Q: The target is a heme-binding protein from Rhodobacterales: MQFEIAKALGEAALSQADQHQLPPLAIVILDAGGLIKFAATQDGAGSLRHPIALAKANAAIGMGMSTRQLYALFEQGVLPDRFATSISTVSTQGFAPQPGGELTRKAGVTLGSIGISGASSDQDEAVAIESLRNLGLAS
The starting binder is a nanobody: EVQLVESGGGLVQPGGSLRLSCAASGGTSDINAMGWFRQAPGKEREFVAAIFWRVGYRAYADSVKGRFTISADNSKNTAYLQMNSLKPEDTAVYYCAKFNSRELFDWGQGTLVTVSS

Predicted complex (target, then binder):
């Protein structure tokens, strides 16, 4: 993931939040190796929004799937709760299997991930998906 | 996009063994998370087994632990389900599933396993 792509994606997500009058968001964008390429926290966001956004982005790139899909695996009993607990104990970037973490993909290649926290998980996800779509990073 | 083709189903006596295969083709992703679900007549589809080799983890339903083993060969884009000590209650259509970034699951067409005397 090039920095300029991560910057553009992060700014698109901030614009989506303003257009929809969402609560203050935190946004984290990781490259394919899990390194932070962009992070932003809107004024008034609580102290846990950045860590949760990072943990969503980390869960997505680490598992190779959206955190919506990951959430469904826990709901269906495919993954036990101890799986998430074990990762959370050893990962310095956390692990949040809740909607709002998405892979960034271009021409079938995974470039990294985006994580969003601050609104409902459904709203966090909608911002991520729409921002990816607007930049041609959804596939 | 991704196509999943199951094979290896059939009729077997109780206590017997079968090995199911699921070959993935199409799409652009590596096989990093695949699983098996099953559906008996008049019942809901239930989880059987999954493999997450990106993190080195295998999950099994309690009803099959110790009898079924999931594995994969990434060079062939194929997942396998070794089913040992089969029981009549294992009779079902077995579906391969791929866990994908865009849909909850991509599904195969299913392969019938019948365990009967």
């Amino acid at each position: 993931m090039q920095f300029e792509i991560a910057k553009a994606l992060g700014e698109a997500a901030l614009s989506q939040a303003d257009q929809h009058q969402l609560p203050p968001l935190a946004i984290v964008i990781l490259d394919a190796g899990g390194l932070i390429k962009f992070a932003a926290t809107q004024d008034g966001a609580g102290s846990l929004r950045h860590p949760i956004a990072l943990a969503k982005a980390n869960a997505a790139i680490g598992m190779g799937m959206s955190t919506r899909q990951l959430y469904a695996l826990f709901e269906q009993g495919v993954l036990p709760d101890r799986f998430a607990t074990s990762i959370s104990t050893v990962s310095t970037q956390g692990f949040a299997p809740q909607p709002g973490g998405e892979l960034t993909r271009k021409a079938g290649v995974t470039l990294g991930s985006i994580g969003i926290s601050g609104a409902s998980s459904d709203q966090d996800e909608a911002v991520a998906i729409e921002s990816l779509r607007n930049l041609g990073l959804a596939s | 996009e991704v196509q999943l083709v199951e094979s290896g189903g059939g009729l077997v006596q109780p206590g017997g063994s079968l090995r199911l295969s699921c070959a993935a083709s199409g799409g652009t992703s590596d096989i990093n998370a695949m699983g098996w679900f099953r559906q008996a007549p008049g019942k809901e589809r239930e989880f059987v087994a999954a493999i997450f080799w990106r993190v080195g983890y295998r999950a099994y339903a309690d009803s099959v632990k110790g009898r079924f083993t999931i594995s994969a060969d990434n060079s062939k884009n194929t997942a396998y389900l070794q089913m040992n000590s089969l029981k009549p209650e294992d009779t079902a259509v077995y579906y391969c599933a791929k866990f994908n970034s865009r849909e909850l699951f991509d599904w195969g067409q299913g392969t019938l396993v019948t365990v009967s005397s």
How does it sit?

A: The structures and outcomes here are all predictions, with no measurements behind them. Numbering runs sequentially along each chain. The binder's CDR2 residues Phe52, Val55 and Tyr57, with framework Phe47, cover a hydrophobic target patch of Met63, Met65, Leu73, Val78, Leu79 and Phe83. CDR3 packs against the target helix bearing Gln69, Ala72, Leu73 and Gln76, and its backbone hydrogen-bonds to Gln69.

Q: The first candidate combines Phe52→Arg, Arg54→Leu and Arg102→Lys. Phe52 sits amid that patch, while the arginines graze the target's 61–64 stretch and Ala138, respectively. Keep it or drop it?

A: Drop it; predicted binding suffers greatly, and no reliable pose emerges. A charge among hydrophobic residues is a plausible cause, though the substitutions aren't separated.

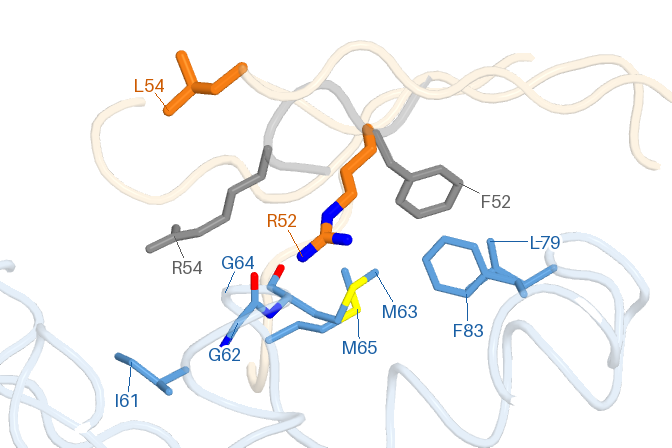
Phe52→Arg and Arg54→Leu, laid onto the earlier pose near target Met63, Met65 and Leu79, with old side chains gray, new ones orange and target residues blue. Throughout, dashed lines are the polar contacts of just the one model drawn; the description keeps to bonds found in a majority of the models.

Q: Is Phe52→Tyr alone, at the ring touching target Met63, Met65, Leu73, Val78 and Leu79, predicted to bind less well?

A: Yes, far weaker binding is predicted. Again the model cannot place the binder confidently. The patch may lack room or a polar partner for the hydroxyl.

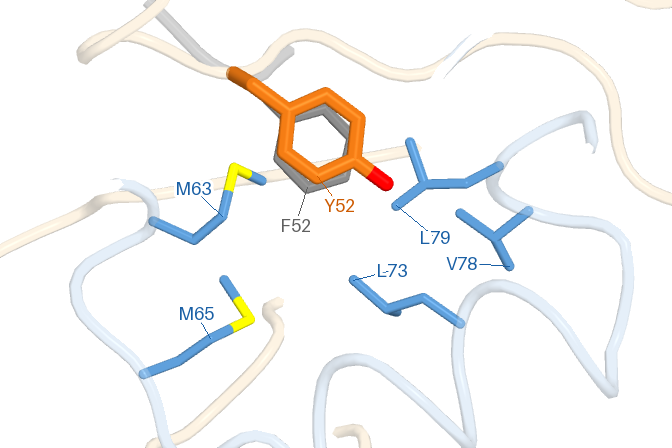
Phe52→Tyr beside target Met63, Met65, Leu73, Val78 and Leu79.

Q: In CDR3, Phe99 packs against target Leu73, and Glu103's backbone bonds to Gln69. How does Phe99→Ile with Glu103→Arg rank?

A: Level with the best design so far, by prediction. Ile99 touches Leu73 and Met65, and Arg103 keeps the backbone bond, which needn't depend on the side chain. The starting design stays.

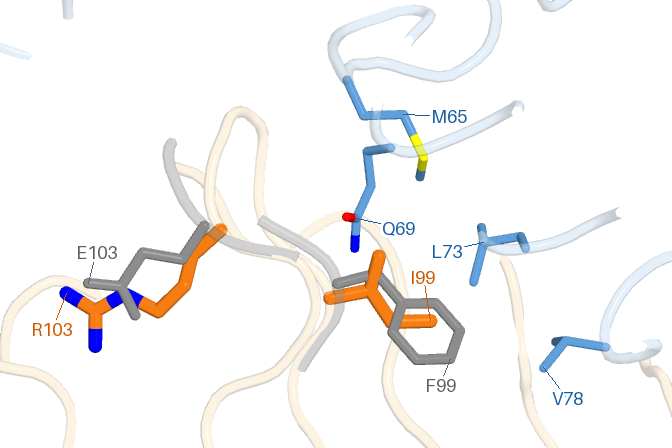
Phe99→Ile and Glu103→Arg near target Met65, Gln69 and Leu73.

Q: Arg54 skims target residues 61–64, and the binder's Phe105 rests on Leu73 and Gln76. What follows from Arg54→Leu with Phe105→Tyr?

A: Predicted binding becomes stronger, and both carry forward. Tyr105 keeps the packing and adds a hydrogen bond to Gln76, while Leu54 makes only glancing contact. The bond may explain the gain, but neither substitution is isolated.

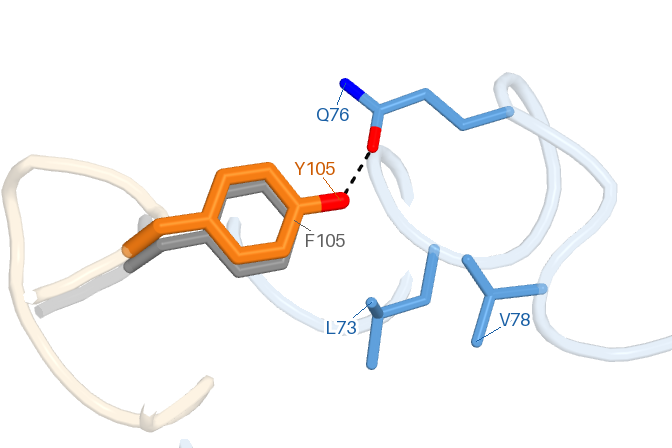
Phe105→Tyr beside target Leu73, Gln76 and Val78.

Q: CDR2's Trp53 has no lasting target contact. Is Trp53→Phe harmful or helpful?

A: Helpful in the predictions, so it is kept. Phe53 has no lasting contact either, but the binder's Ser101 gains backbone hydrogen bonds with target Ser66, while Asn100 and Leu104 lose packing. Any effect seems indirect.

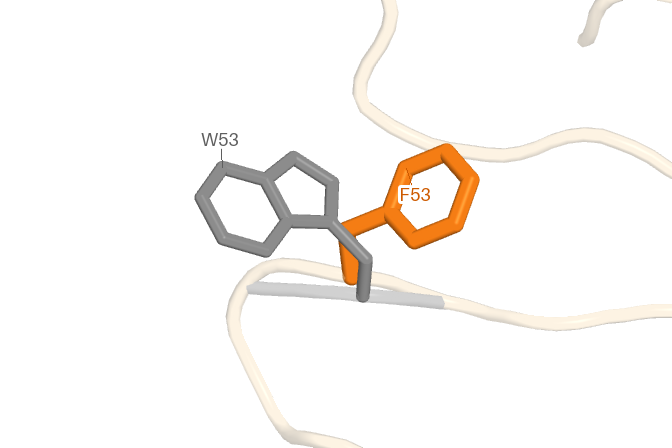
Trp53→Phe, with no target residue near enough to draw.

Q: Is Ser101→Val, at the residue now bonded to target Ser66, predicted to bind more tightly or more loosely?

A: More loosely, as modelled, so serine stays. The backbone-to-backbone bond disappears, though other bonding to Ser66 persists. Branched valine may favor a different loop shape.

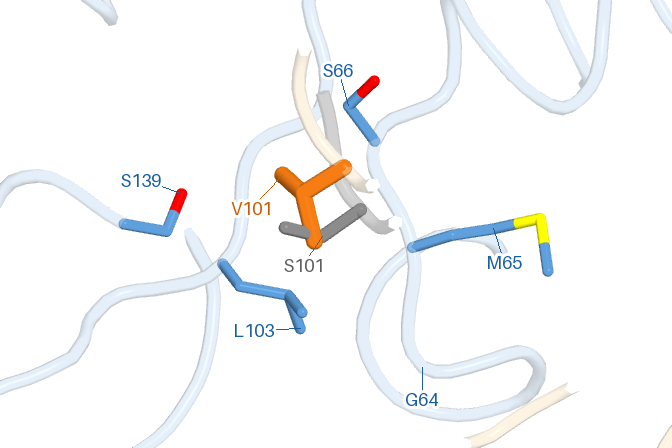
Ser101→Val near target Gly64, Met65 and Ser66.

Q: Would you keep or drop Phe52→Ile, back in the middle of the hydrophobic patch?

A: Drop it; computed binding falls sharply. Ile52 touches target Met63, Met65 and Leu79 but misses Leu73 and Val78, and the binder's Val55 and Tyr57 lose contacts too. Alongside the tyrosine result, this suggests the site needs both a ring's reach and a nonpolar tip.

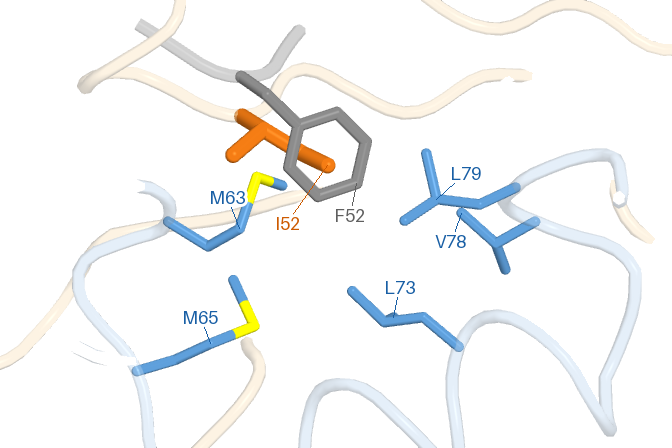
Phe52→Ile among target Met63, Met65, Leu73, Val78 and Leu79.

Q: CDR1's Asp30 brushes target Arg105, and Leu54 now packs against Met63. Would one expect Asp30→His with Leu54→Phe to bind less well?

A: Yes, weaker binding is predicted, and neither is kept. Phe54 spreads across Gly62, Met63 and Gly64, while His30 makes no steady contact. Losing an acid near Arg105 could be the cost, or the ring could fit poorly.

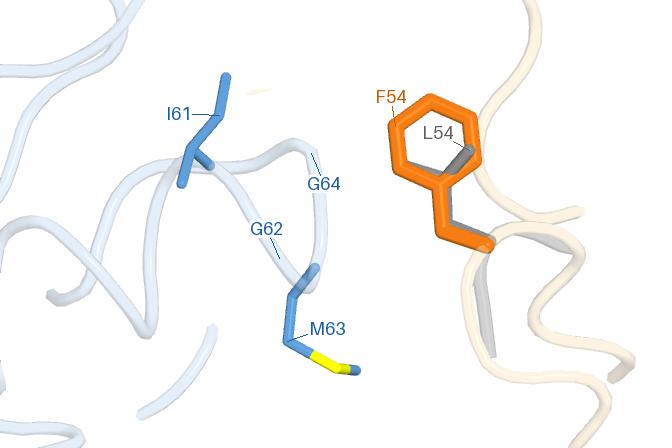
Leu54→Phe beside target Gly62, Met63 and Gly64.

Q: Phe99 now contacts target Leu73 and Val78, and Glu103 hardly reaches Gln69. Where does Phe99→Met with Glu103→Arg rank?

A: Above the best design so far in predicted binding; both carry forward. Met99 packs against Val78 and bonds to Gln69 through its backbone, while Arg103 has no steady contact. Leu104 regains Gln69 and Ala72, and the Ser66 bonds go. Flexible methionine may help CDR3 settle, though the credit can't be divided.

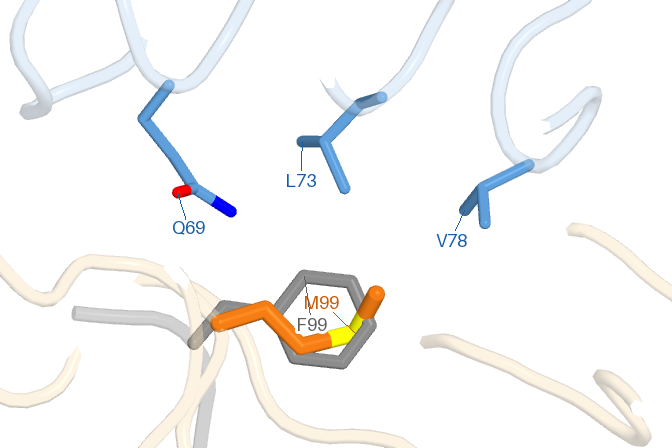
Phe99→Met near target Gln69, Leu73 and Val78.

Q: CDR1's Ala33 grazes target Met65, and Ser101 now only brushes Gln69. What do Ala33→Pro and Ser101→Asp do together?

A: Modelled binding becomes much weaker, so both are discarded. Pro33 packs against Met65 and Asp101 forms a salt bridge with target Arg105, but the binder's Asn32 loses its hold on Gly64. Proline may distort CDR1, or aspartate may misplace CDR3.

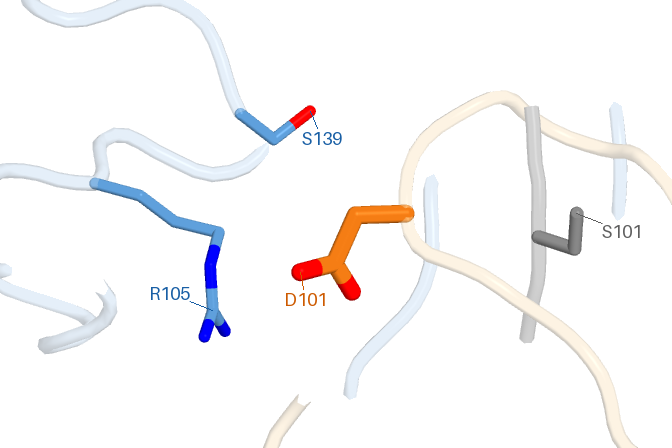
Ser101→Asp near target Arg105 and Ser139.

Q: Is Ser101→Tyr with Tyr105→Phe harmful or helpful? The serine lies lightly against target Gln69; the tyrosine holds Leu73 and Gln76.

A: Very harmful, by prediction, and neither stays. Tyr101 packs against target Arg105, but the binder's Phe105 lacks the Gln76 bond and scarcely meets the helix. Bulk at 101 and the missing hydroxyl could both contribute.

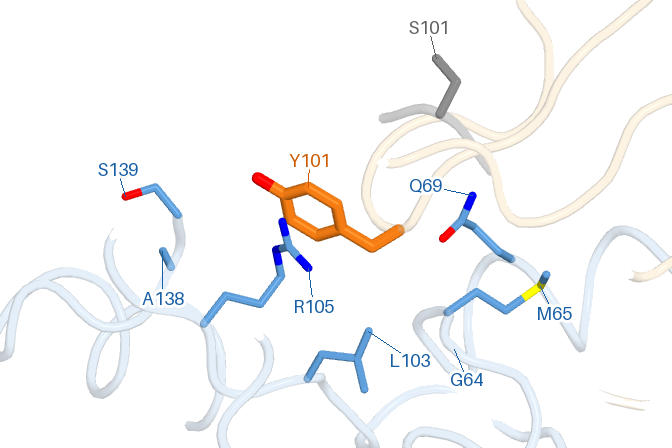
Ser101→Tyr near target Gln69, Leu103 and Arg105, with the old binder laid onto the new pose.

Q: Asp30 grazes target Arg105 and Thr110, Asn32 packs on Gly64 and bonds to its backbone, and Asn100 touches Met65. Do Asp30→Glu, Asn32→Val and Asn100→Ser tighten or loosen modelled binding?

A: They are predicted to tighten it, and all carry forward. Glu30 forms a salt bridge with Arg105, presumably through its longer reach. Val32 still packs against Gly64, Ser100's backbone bonds to Gln69, and Met99 and Leu104 pick up Leu73. Their individual shares are unknown.

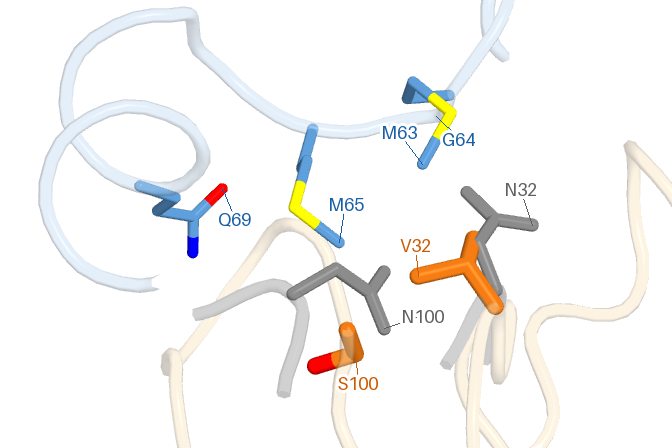
Asn32→Val and Asn100→Ser near target Gly64, Met65 and Gln69.

Q: Leu54 rests on target Met63, and Tyr105 on Leu73 and Gln76. Keep or drop Leu54→Met with Tyr105→Val?

A: Drop it; predicted binding suffers badly. Met54 retains Met63, but Val105 has no steady contact, and the binder's Leu104 also leaves the helix. Valine is probably too short, although it isn't isolated.

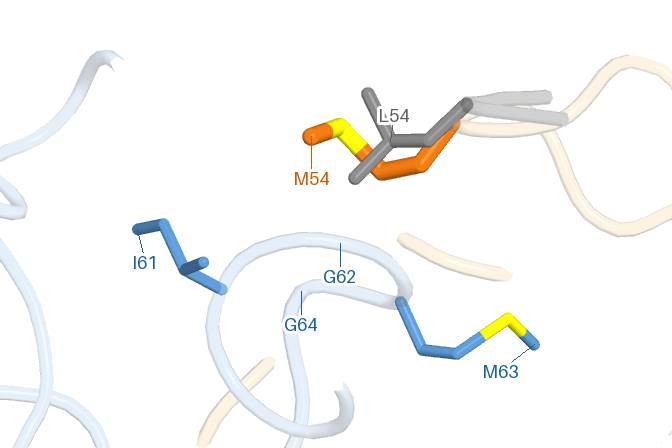
Leu54→Met beside target Gly62, Met63 and Gly64.

Q: Is Tyr105→His alone, at that same contact with target Leu73 and Gln76, expected to bind less well?

A: Yes, weaker binding is predicted, so tyrosine stays. His105 bonds to Gln76 but loses the packing, suggesting that the hydrogen bond alone is insufficient. The binder's Arg102 also approaches the like-charged target Arg105.

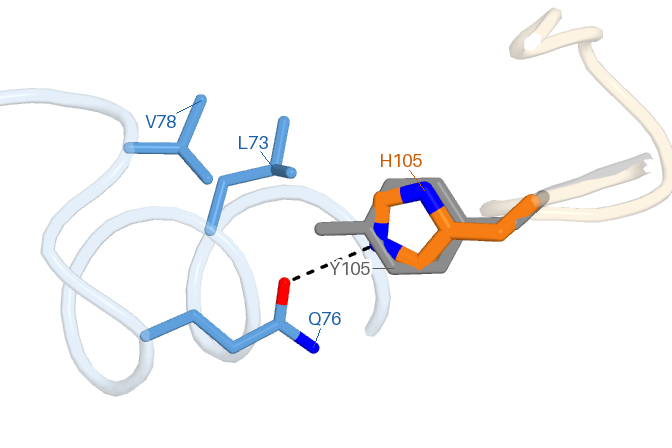
Tyr105→His beside target Leu73 and Gln76.

Q: The binder's Leu104 packs against target Gln69 and Leu73. How does Leu104→Phe rank?

A: Below the best design so far, as computed. Phe104 touches Gln69 and Ala72 but not Leu73, which Tyr105 loses as well. The larger ring may displace its neighbor.

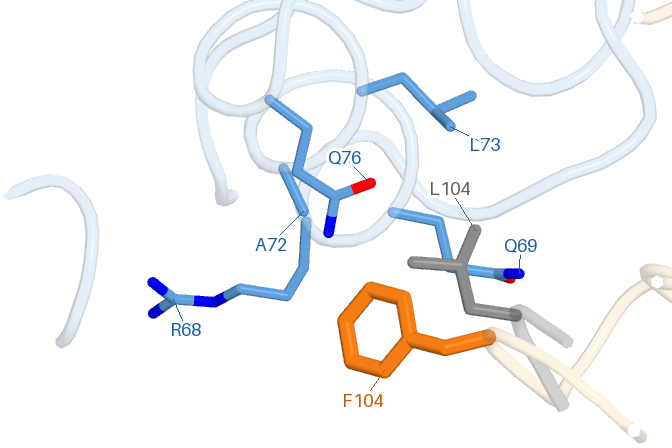
Leu104→Phe near target Gln69, Ala72 and Leu73.

Q: Which design comes out best overall?

A: The one carrying Asp30→Glu, Asn32→Val, Trp53→Phe, Arg54→Leu, Phe99→Met, Asn100→Ser, Glu103→Arg and Phe105→Tyr. It has a confidently modelled interface and is predicted to bind far better than the start.
Its sequence is: EVQLVESGGGLVQPGGSLRLSCAASGGTSEIVAMGWFRQAPGKEREFVAAIFFLVGYRAYADSVKGRFTISADNSKNTAYLQMNSLKPEDTAVYYCAKMSSRRLYDWGQGTLVTVSS

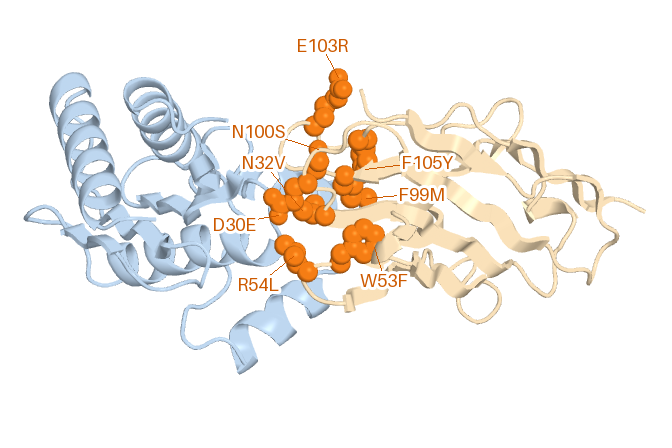
The final complex, with the target pale blue, the binder pale orange and side chains that differ from the start as orange spheres.

Q: What does this target want from a binder?

A: The predictions favor covering its hydrophobic patch with phenylalanine at binder position 52, surrounded by Phe47, Leu54, Val55 and Tyr57. Along the target helix, they favor Met99 and Leu104 against Leu73, small serines at 100 and 101 with backbones bonded to Gln69, and Tyr105 both packing and bonding to Gln76. Glu30 paired with target Arg105 belongs to the best combination, though it was never changed alone.

They disfavor tyrosine or isoleucine at 52, valine at 101, phenylalanine at 104 and histidine at 105. Arginine at 52, proline at 33, aspartate or tyrosine at 101 and valine at 105 are suspect too, but only from combined substitutions. New contacts seem to be worth little when they cost the existing fit.